Interviewer: What chemical problem does this site on a bacterial histidine triad (HIT) protein pose?

Designer: It puts greasy side chains close to acidic and basic ones, so a binder has to cover nonpolar surface without stranding a charge. All the structures and outcomes here are computed, not measured.

Interviewer: The target sequence is MENCVFCKIIDREIPSFIIDEDDTLIVFVSRENHPLIVPKKHIPNIFELDDETAAAIMKKAIKIATATKAALESDGIYITQTNGEAAGQDVFHYHMHIYPKWSDQRTLERDDKSRQDLAEKIKEKLL

The starting minibinder, 64 residues long, is RRFVDIEDARTILEAYLEAERRGDTARANEARALLIEIKHQYSIERIRKVLGEELYQEFAWAVQ

Predicted starting complex, target first:
């Protein structure tokens, strides 16, 4: 889609910090400094996911959540998505958020250096 | 509750984008907090109408 920000990131028209990528999916760092798992096809929400893409997303979520937890030494992982405006969706390209969570309620910095560092740390755990 | 006028959306977004270009994290975080308030206070239809589609996509990315 010409006007979709995630399509522009996928096409490299907008810079991002990429964690992982295959033929079906891209994983990059959000502005709030957590992984986003995104299908390369412009699929607006969960109601339009085909079974094969949905399975690929869940398999990727296992790998990314495991790597994120290990890389950041988090105590847990919070996974969320919004599907439709009523649920709070504001980019109408399906995406799954992977949030590291610590018992002490720690949060991450959101500057470019911190986001680059997150991507690098998670990539190390994927290899 | 923090009031944010929707007619300020373009100005706030432009301030966010400028702060990001300069690497001014404090200013970027301040502006993003206001964009998040706009997201919570107004429908997407109204936000799109004020920003236009291209700037709406910048807004939507900023609040991710």
């Amino acid at each position: 889609m010409e006007n979709c920000v995630f399509c522009k990131i996928i096409d490299r028209e907008i810079p991002s910090f990429i964690i992982d990528e295959d033929d079906t999916l891209i994983v990059f760092v959000s502005r709030e400094n957590h992984p986003l798992i995104v299908p390369k096809k412009h699929i607006p929400n969960i109601f339009e996911l085909d079974d094969e893409t949905a399975a690929a997303i869940m398999k990727k979520a296992i790998k990314i959540a495991t790597a994120t937890k290990a890389a950041l030494e988090s105590d847990g992982i919070y996974i969320t998505q919004t599907n439709g405006e009523a649920a709070g969706q504001d980019v109408f390209h399906y995406h799954m958020h992977i949030y590291p969570k610590w018992s002490d309620q720690r949060t991450l910095e959101r500057d470019d250096k911190s986001r680059q560092d997150l991507a690098e740390k998670i990539k190390e755990k994927l290899l | 509750r923090r009031f944010v006028d929707i007619e300020d959306a373009r100005t706030i977004l432009e301030a966010y984008l400028e702060a990001e270009r300069r690497g001014d994290t404090a200013r970027a975080n301040e502006a993003r907090a206001l964009l998040i308030e706009i997201k919570h206070q107004y429908s997407i239809e109204r936000i799109r109408k004020v920003l236009g589609e291209e700037l709406y996509q910048e807004f939507a990315w900023a609040v991710q």

How do they meet?

Designer: The binder's fourth helix lays Trp61 against the target's Val5, Phe6, Ile9, Phe28, Ser30 and Arg31. Binder Tyr56 and Gln57 hydrogen-bond to target backbone, and the terminal Gln64 to the target's Ser30, Asp90 and His95. Binder Glu20 and Lys39 form salt bridges with target Arg31 and Asp90, respectively. This design is the first incumbent, the best so far, on which each mutant is built.

Interviewer: Do p.Tyr56Arg, p.Gln57Met and p.Trp61Gln make this binder stickier?

Designer: No, it is predicted to be far less sticky. The mutant has no reliable placement on the target. It gives up the fourth-helix side chains that bond to the backbone of target Asp90, Asn3 and Val5, plus the big ring covering the hydrophobic patch. Any of these losses could matter.

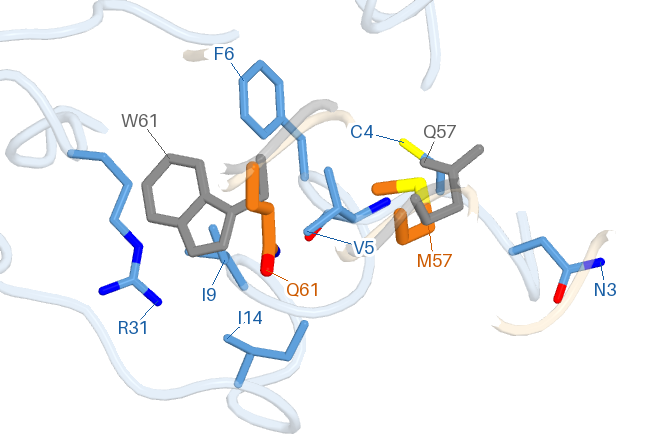
Binder p.Trp61Gln and p.Gln57Met, laid onto the earlier design's pose near target Asn3, Val5, Phe6 and Ile9, with old side chains gray, new ones orange and target residues blue. The close-ups each come from a single predicted structure, whose polar contacts are dashed; the description keeps to bonds found in a majority of the models.

Interviewer: Quick sanity check on p.Tyr16Glu, p.Thr25Tyr and p.Ile44Tyr: gain, loss, or wash?

Designer: A predicted wash, so the incumbent stays. Glu16 in the first helix turns a glancing contact with target Arg31 into a salt bridge, and Tyr25 in the second rests against target Asp111. In the third, Tyr44 keeps the backbone hydrogen bond to target Glu85 and the contact with Phe92, but leaves Asp90. Gains and losses may cancel.

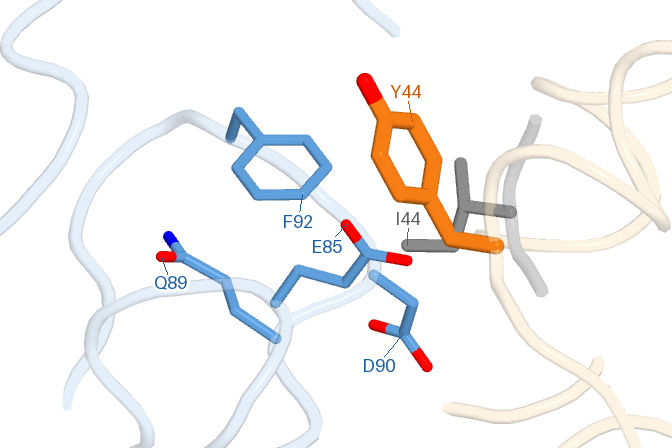
Binder p.Ile44Tyr beside target Glu85, Gln89, Asp90 and Phe92.

Interviewer: Determine whether binding rises after p.Glu45Leu.

Designer: No, predicted binding falls sharply, and the complex becomes uncertain. Glu45, in the third helix, only grazes target Glu85, so its contacts don't explain a loss this large.

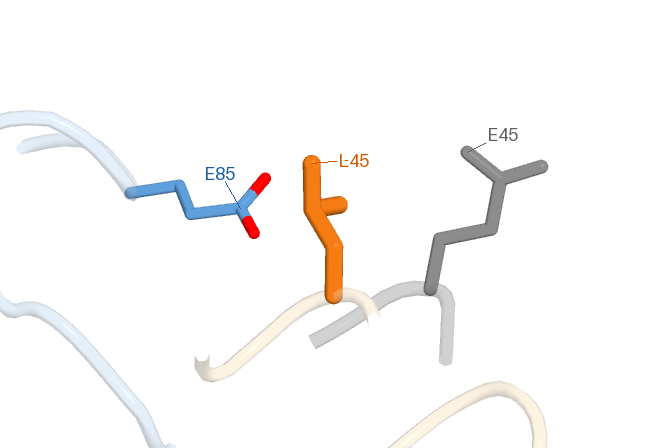
Binder p.Glu45Leu beside target Glu85.

Interviewer: After p.Thr25Asn and p.Gln57Phe, how well does it bind?

Designer: Probably less well than before, by the prediction. Asn25 gains a hydrogen bond to target Glu109 and lies against Asp111. Phe57 meets target Asn3, Cys4 and Lys8, but a phenyl ring cannot replace glutamine's hydrogen bonds to the Asn3 and Val5 backbone. Binder Glu53 also loses touch with Asn3. I suspect those losses, though neither substitution is tested alone.

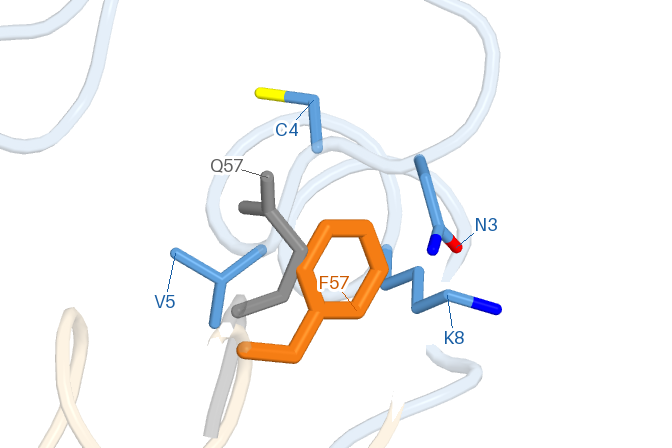
Binder p.Gln57Phe among target Asn3, Cys4, Val5 and Lys8.

Interviewer: Does p.Ala60Ser make it stickier?

Designer: No, less sticky in the prediction, with no dependable binding geometry. Ala60, on the fourth helix, just brushes target Asp90 and Val91. A hydroxyl may be awkward to bury there, and serine also favors a helix less than alanine does.

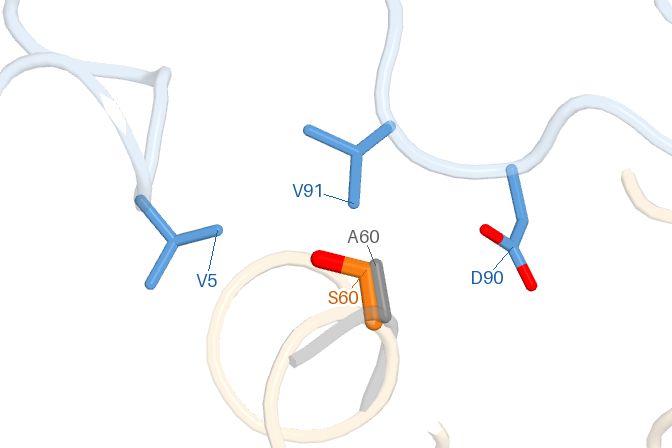
Binder p.Ala60Ser near target Val5, Asp90 and Val91.

Interviewer: Gain, loss, or wash for p.Asn29Ala, p.Arg32Lys and p.Lys39Phe?

Designer: A large predicted loss, and where the mutant sits is unclear. All three lie in the second helix. The original Asn29 and Arg32 are near target Arg110, while Lys39 pairs with target Asp90. Phenylalanine cannot form that salt bridge, a plausible cause, but the other substitutions may contribute.

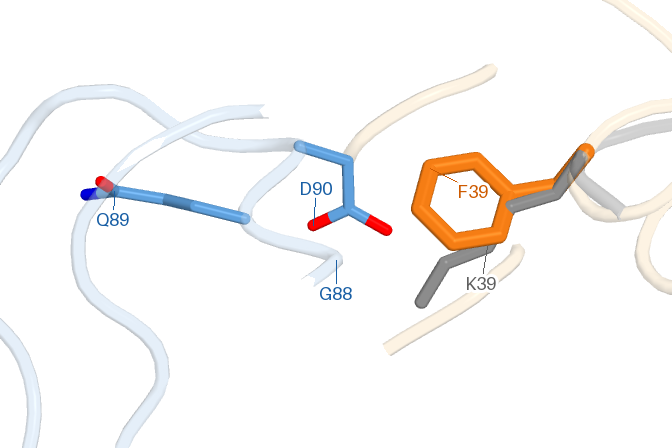
Binder p.Lys39Phe, laid onto the earlier design's pose, near target Gly88, Gln89 and Asp90.

Interviewer: Does binding rise after p.His40Lys and p.Gln64Asn?

Designer: No, it is expected to fall. Position 40, in the second helix, makes no lasting target contact either way. Asn64 keeps the hydrogen bonds to target Ser30 and Asp90 and adds a backbone one with Glu32, but loses His95 and the packing against Phe6 and Val91. Being a methylene shorter than glutamine, it may lack the reach.

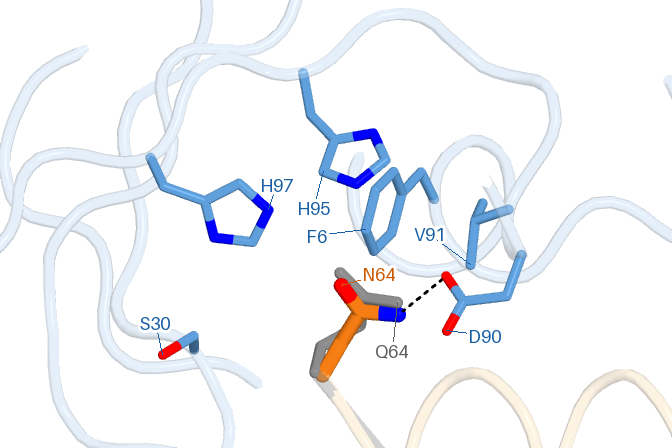
Binder p.Gln64Asn among target Phe6, Ser30, Asp90, Val91, His95 and His97.

Interviewer: How well does it bind after p.Phe59Trp?

Designer: Probably better than before, the prediction says. Phe59, on the fourth helix, has no persistent target contact, whereas tryptophan settles against target Asp90. The larger ring seems to span a gap. This lone substitution earns the credit, and the mutant becomes the incumbent.

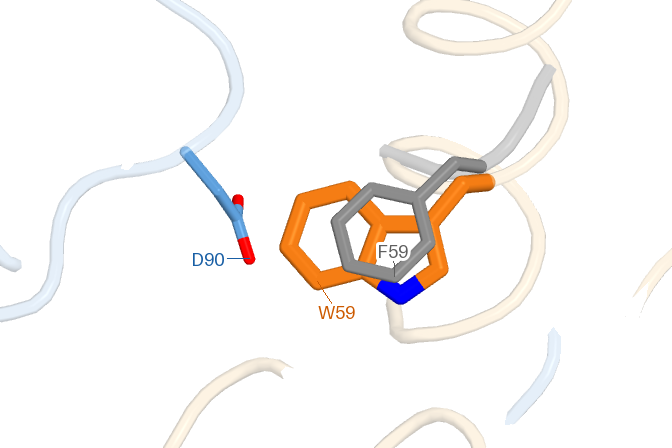
Binder p.Phe59Trp beside target Asp90.

Interviewer: With Trp59 in place, does p.Ala60Ser make the binder stickier?

Designer: No, it is modelled as far less sticky. Serine skims target Asp90 and Val91, as alanine does, and also Val5. Such faint contacts don't account for the size of the drop, but serine now loses in both backgrounds, which suggests this position prefers a small nonpolar group.

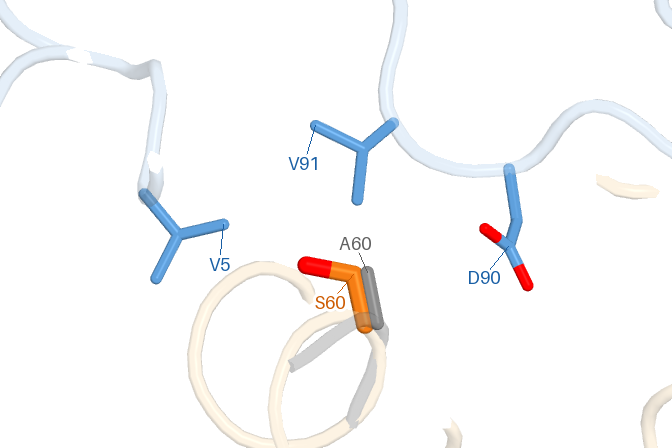
Binder p.Ala60Ser near target Val5, Asp90 and Val91.

Interviewer: Quick check on p.Phe3His, p.Val50Ala and p.Val63Ile: gain, loss, or wash?

Designer: A predicted gain, and all three carry forward. Position 3, in the opening loop, and position 50, in the third helix, stay clear of the target before and after. On the fourth helix, Ile63 keeps valine's light touch on target Asp90 and extends it to Glu32. That hardly explains the gain, and no single substitution can claim it.

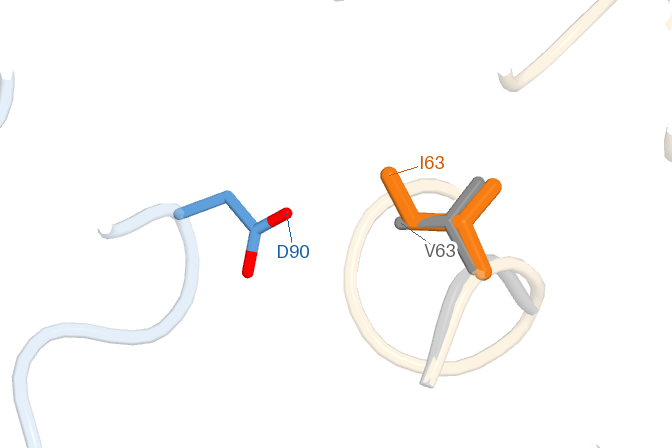
Binder p.Val63Ile beside target Asp90.

Interviewer: Determine whether binding rises after p.Arg21Lys.

Designer: No, predicted binding stays flat, and Arg21 remains. This first-helix position keeps its positive charge, and neither side chain engages the target.

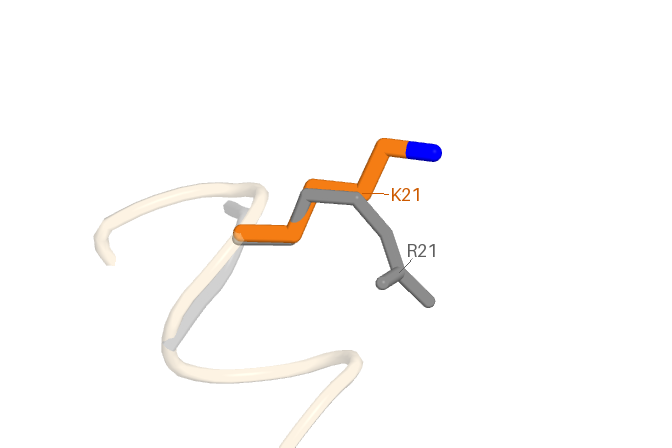
Binder p.Arg21Lys, with no target residue close enough to draw.

Interviewer: After p.Tyr16Leu and p.Glu20Ala, how well does it bind?

Designer: Less well, according to the prediction. In the incumbent, Tyr16 hydrogen-bonds to target Arg31 and Glu20 forms a salt bridge with it. Leu16 merely grazes that arginine, and Ala20 loses contact. The mutant sheds the like-charge pairing of Glu20 with target Asp112, and binder Lys39 gains packing against Asp90, but apparently these don't make up for taking away Arg31's polar partners.

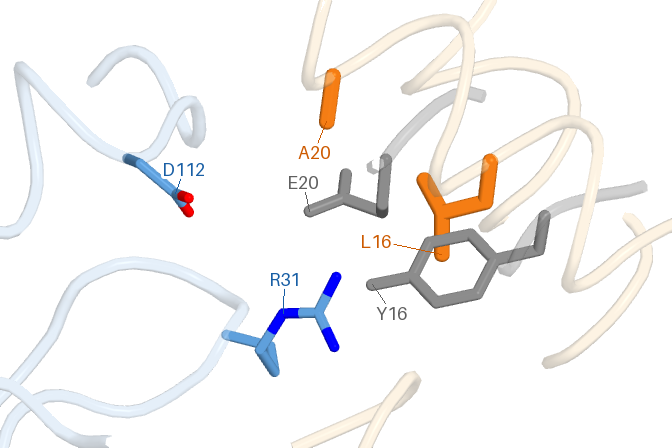
Binder p.Glu20Ala and p.Tyr16Leu near target Arg31 and Asp112.

Interviewer: Do p.Tyr56Arg and p.Ala60Met make it stickier?

Designer: No, it is predicted to be much less sticky, without a trustworthy docked structure. The tyrosine that bonds to the target's Asp90 backbone is gone, and a long side chain replaces the methyl beside Asp90 and Val91. The lost bond, crowding or both could be responsible.

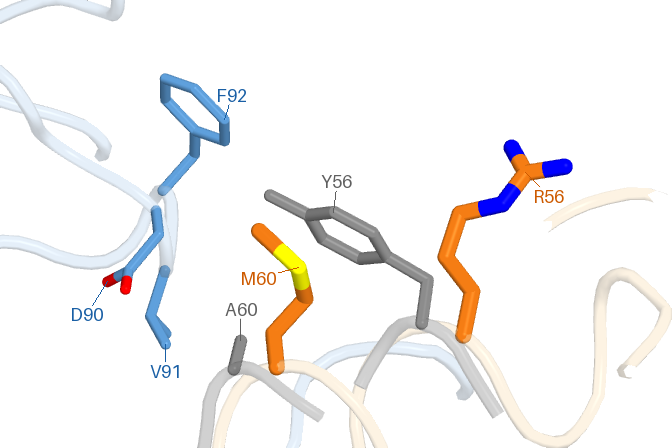
Binder p.Ala60Met and p.Tyr56Arg near target Asp90, Val91 and Phe92.

Interviewer: Gain, loss, or wash for p.Ala60Leu, p.Ala62Ile and p.Ile63Met?

Designer: A heavy computed loss, with the binder's position unresolved. The original fourth-helix residues make only light contact: Ala60 with target Asp90 and Val91, Ala62 with Arg31, and Ile63 with Glu32 and Asp90. Added bulk may keep the helix from seating. That fits the other results at position 60, though leucine isn't isolated here.

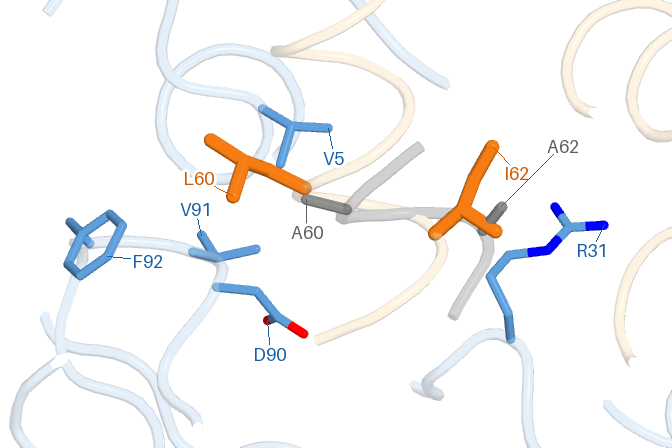
Binder p.Ala60Leu and p.Ala62Ile, laid onto the earlier design's pose, near target Val5, Arg31, Asp90, Val91 and Phe92.

Interviewer: Does binding rise after p.Thr25Ser and p.His40Glu?

Designer: No, it is expected to stay flat, so neither is kept. Serine at 25 brushes target Asp111 just as threonine does, and position 40 has no stable contact with either side chain.

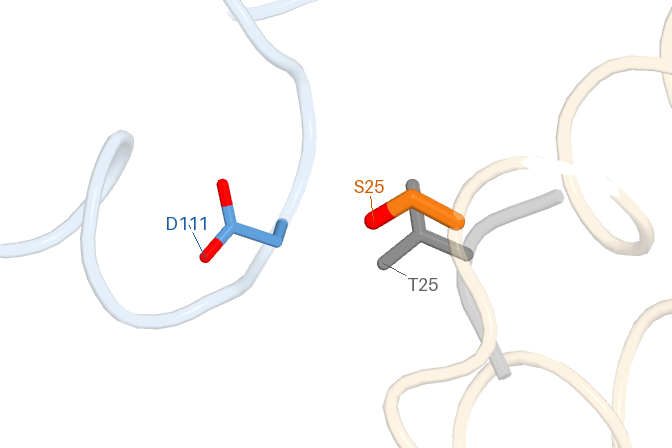
Binder p.Thr25Ser beside target Asp111.

Interviewer: How well does it bind after p.Lys49Glu and p.Glu58Met?

Designer: Probably better, going by the prediction, and both join the incumbent. Position 49, in the third helix, stays off the target. On the fourth, Met58 just reaches target Ile14, which glutamate does not, and binder Ala60 now nestles against Asp90. A nonpolar side chain suits an isoleucine neighbor and the helix may seat more snugly, but the charge reversal at 49 could also contribute.

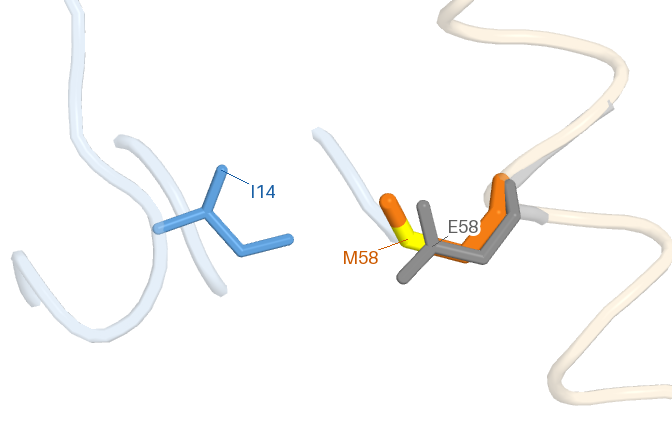
Binder p.Glu58Met beside target Ile14.

Interviewer: Which design comes out best overall?

Designer: That last mutant, which carries p.Phe3His, p.Lys49Glu, p.Val50Ala, p.Glu58Met, p.Phe59Trp and p.Val63Ile. It is predicted to bind far better than the starting design, with a confidently modelled interface.

Its sequence is RRHVDIEDARTILEAYLEAERRGDTARANEARALLIEIKHQYSIERIREALGEELYQMWAWAIQ

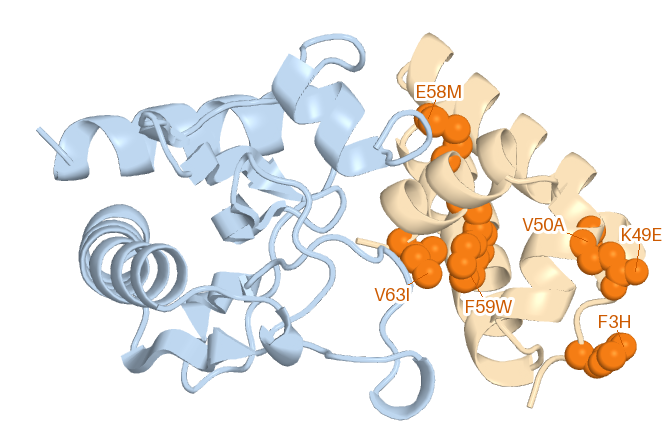
The whole final complex, with the target pale blue, the binder pale orange and the side chains that differ from the start as orange spheres.

Interviewer: So what does this target want from a binder?

Designer: The predictions favor a closely seated fourth helix, with a large aromatic at binder position 61 over the target's Val5, Phe6, Ile9 and Phe28, tryptophan at 59 against Asp90, and alanine at 60. They favor hydrogen-bonding side chains around that core: Tyr56 and Gln57 for the target backbone, and Gln64 to reach His95. Target Arg31 appears to want polar partners such as binder Tyr16 and Glu20, and target Asp90 a cation such as Lys39. Binder Ile44 adds contact with target Glu85. Most of these preferences are inferred from grouped substitutions, while Trp59, Ala60 and Glu45 have support from single ones.

The predictions argue against a hydroxyl or extra bulk at 60, leucine at 45, a shorter side chain at 64, and trading hydrogen bonds or salt bridges for nonpolar contact. They favor adding contact at the rim while leaving those polar partnerships intact.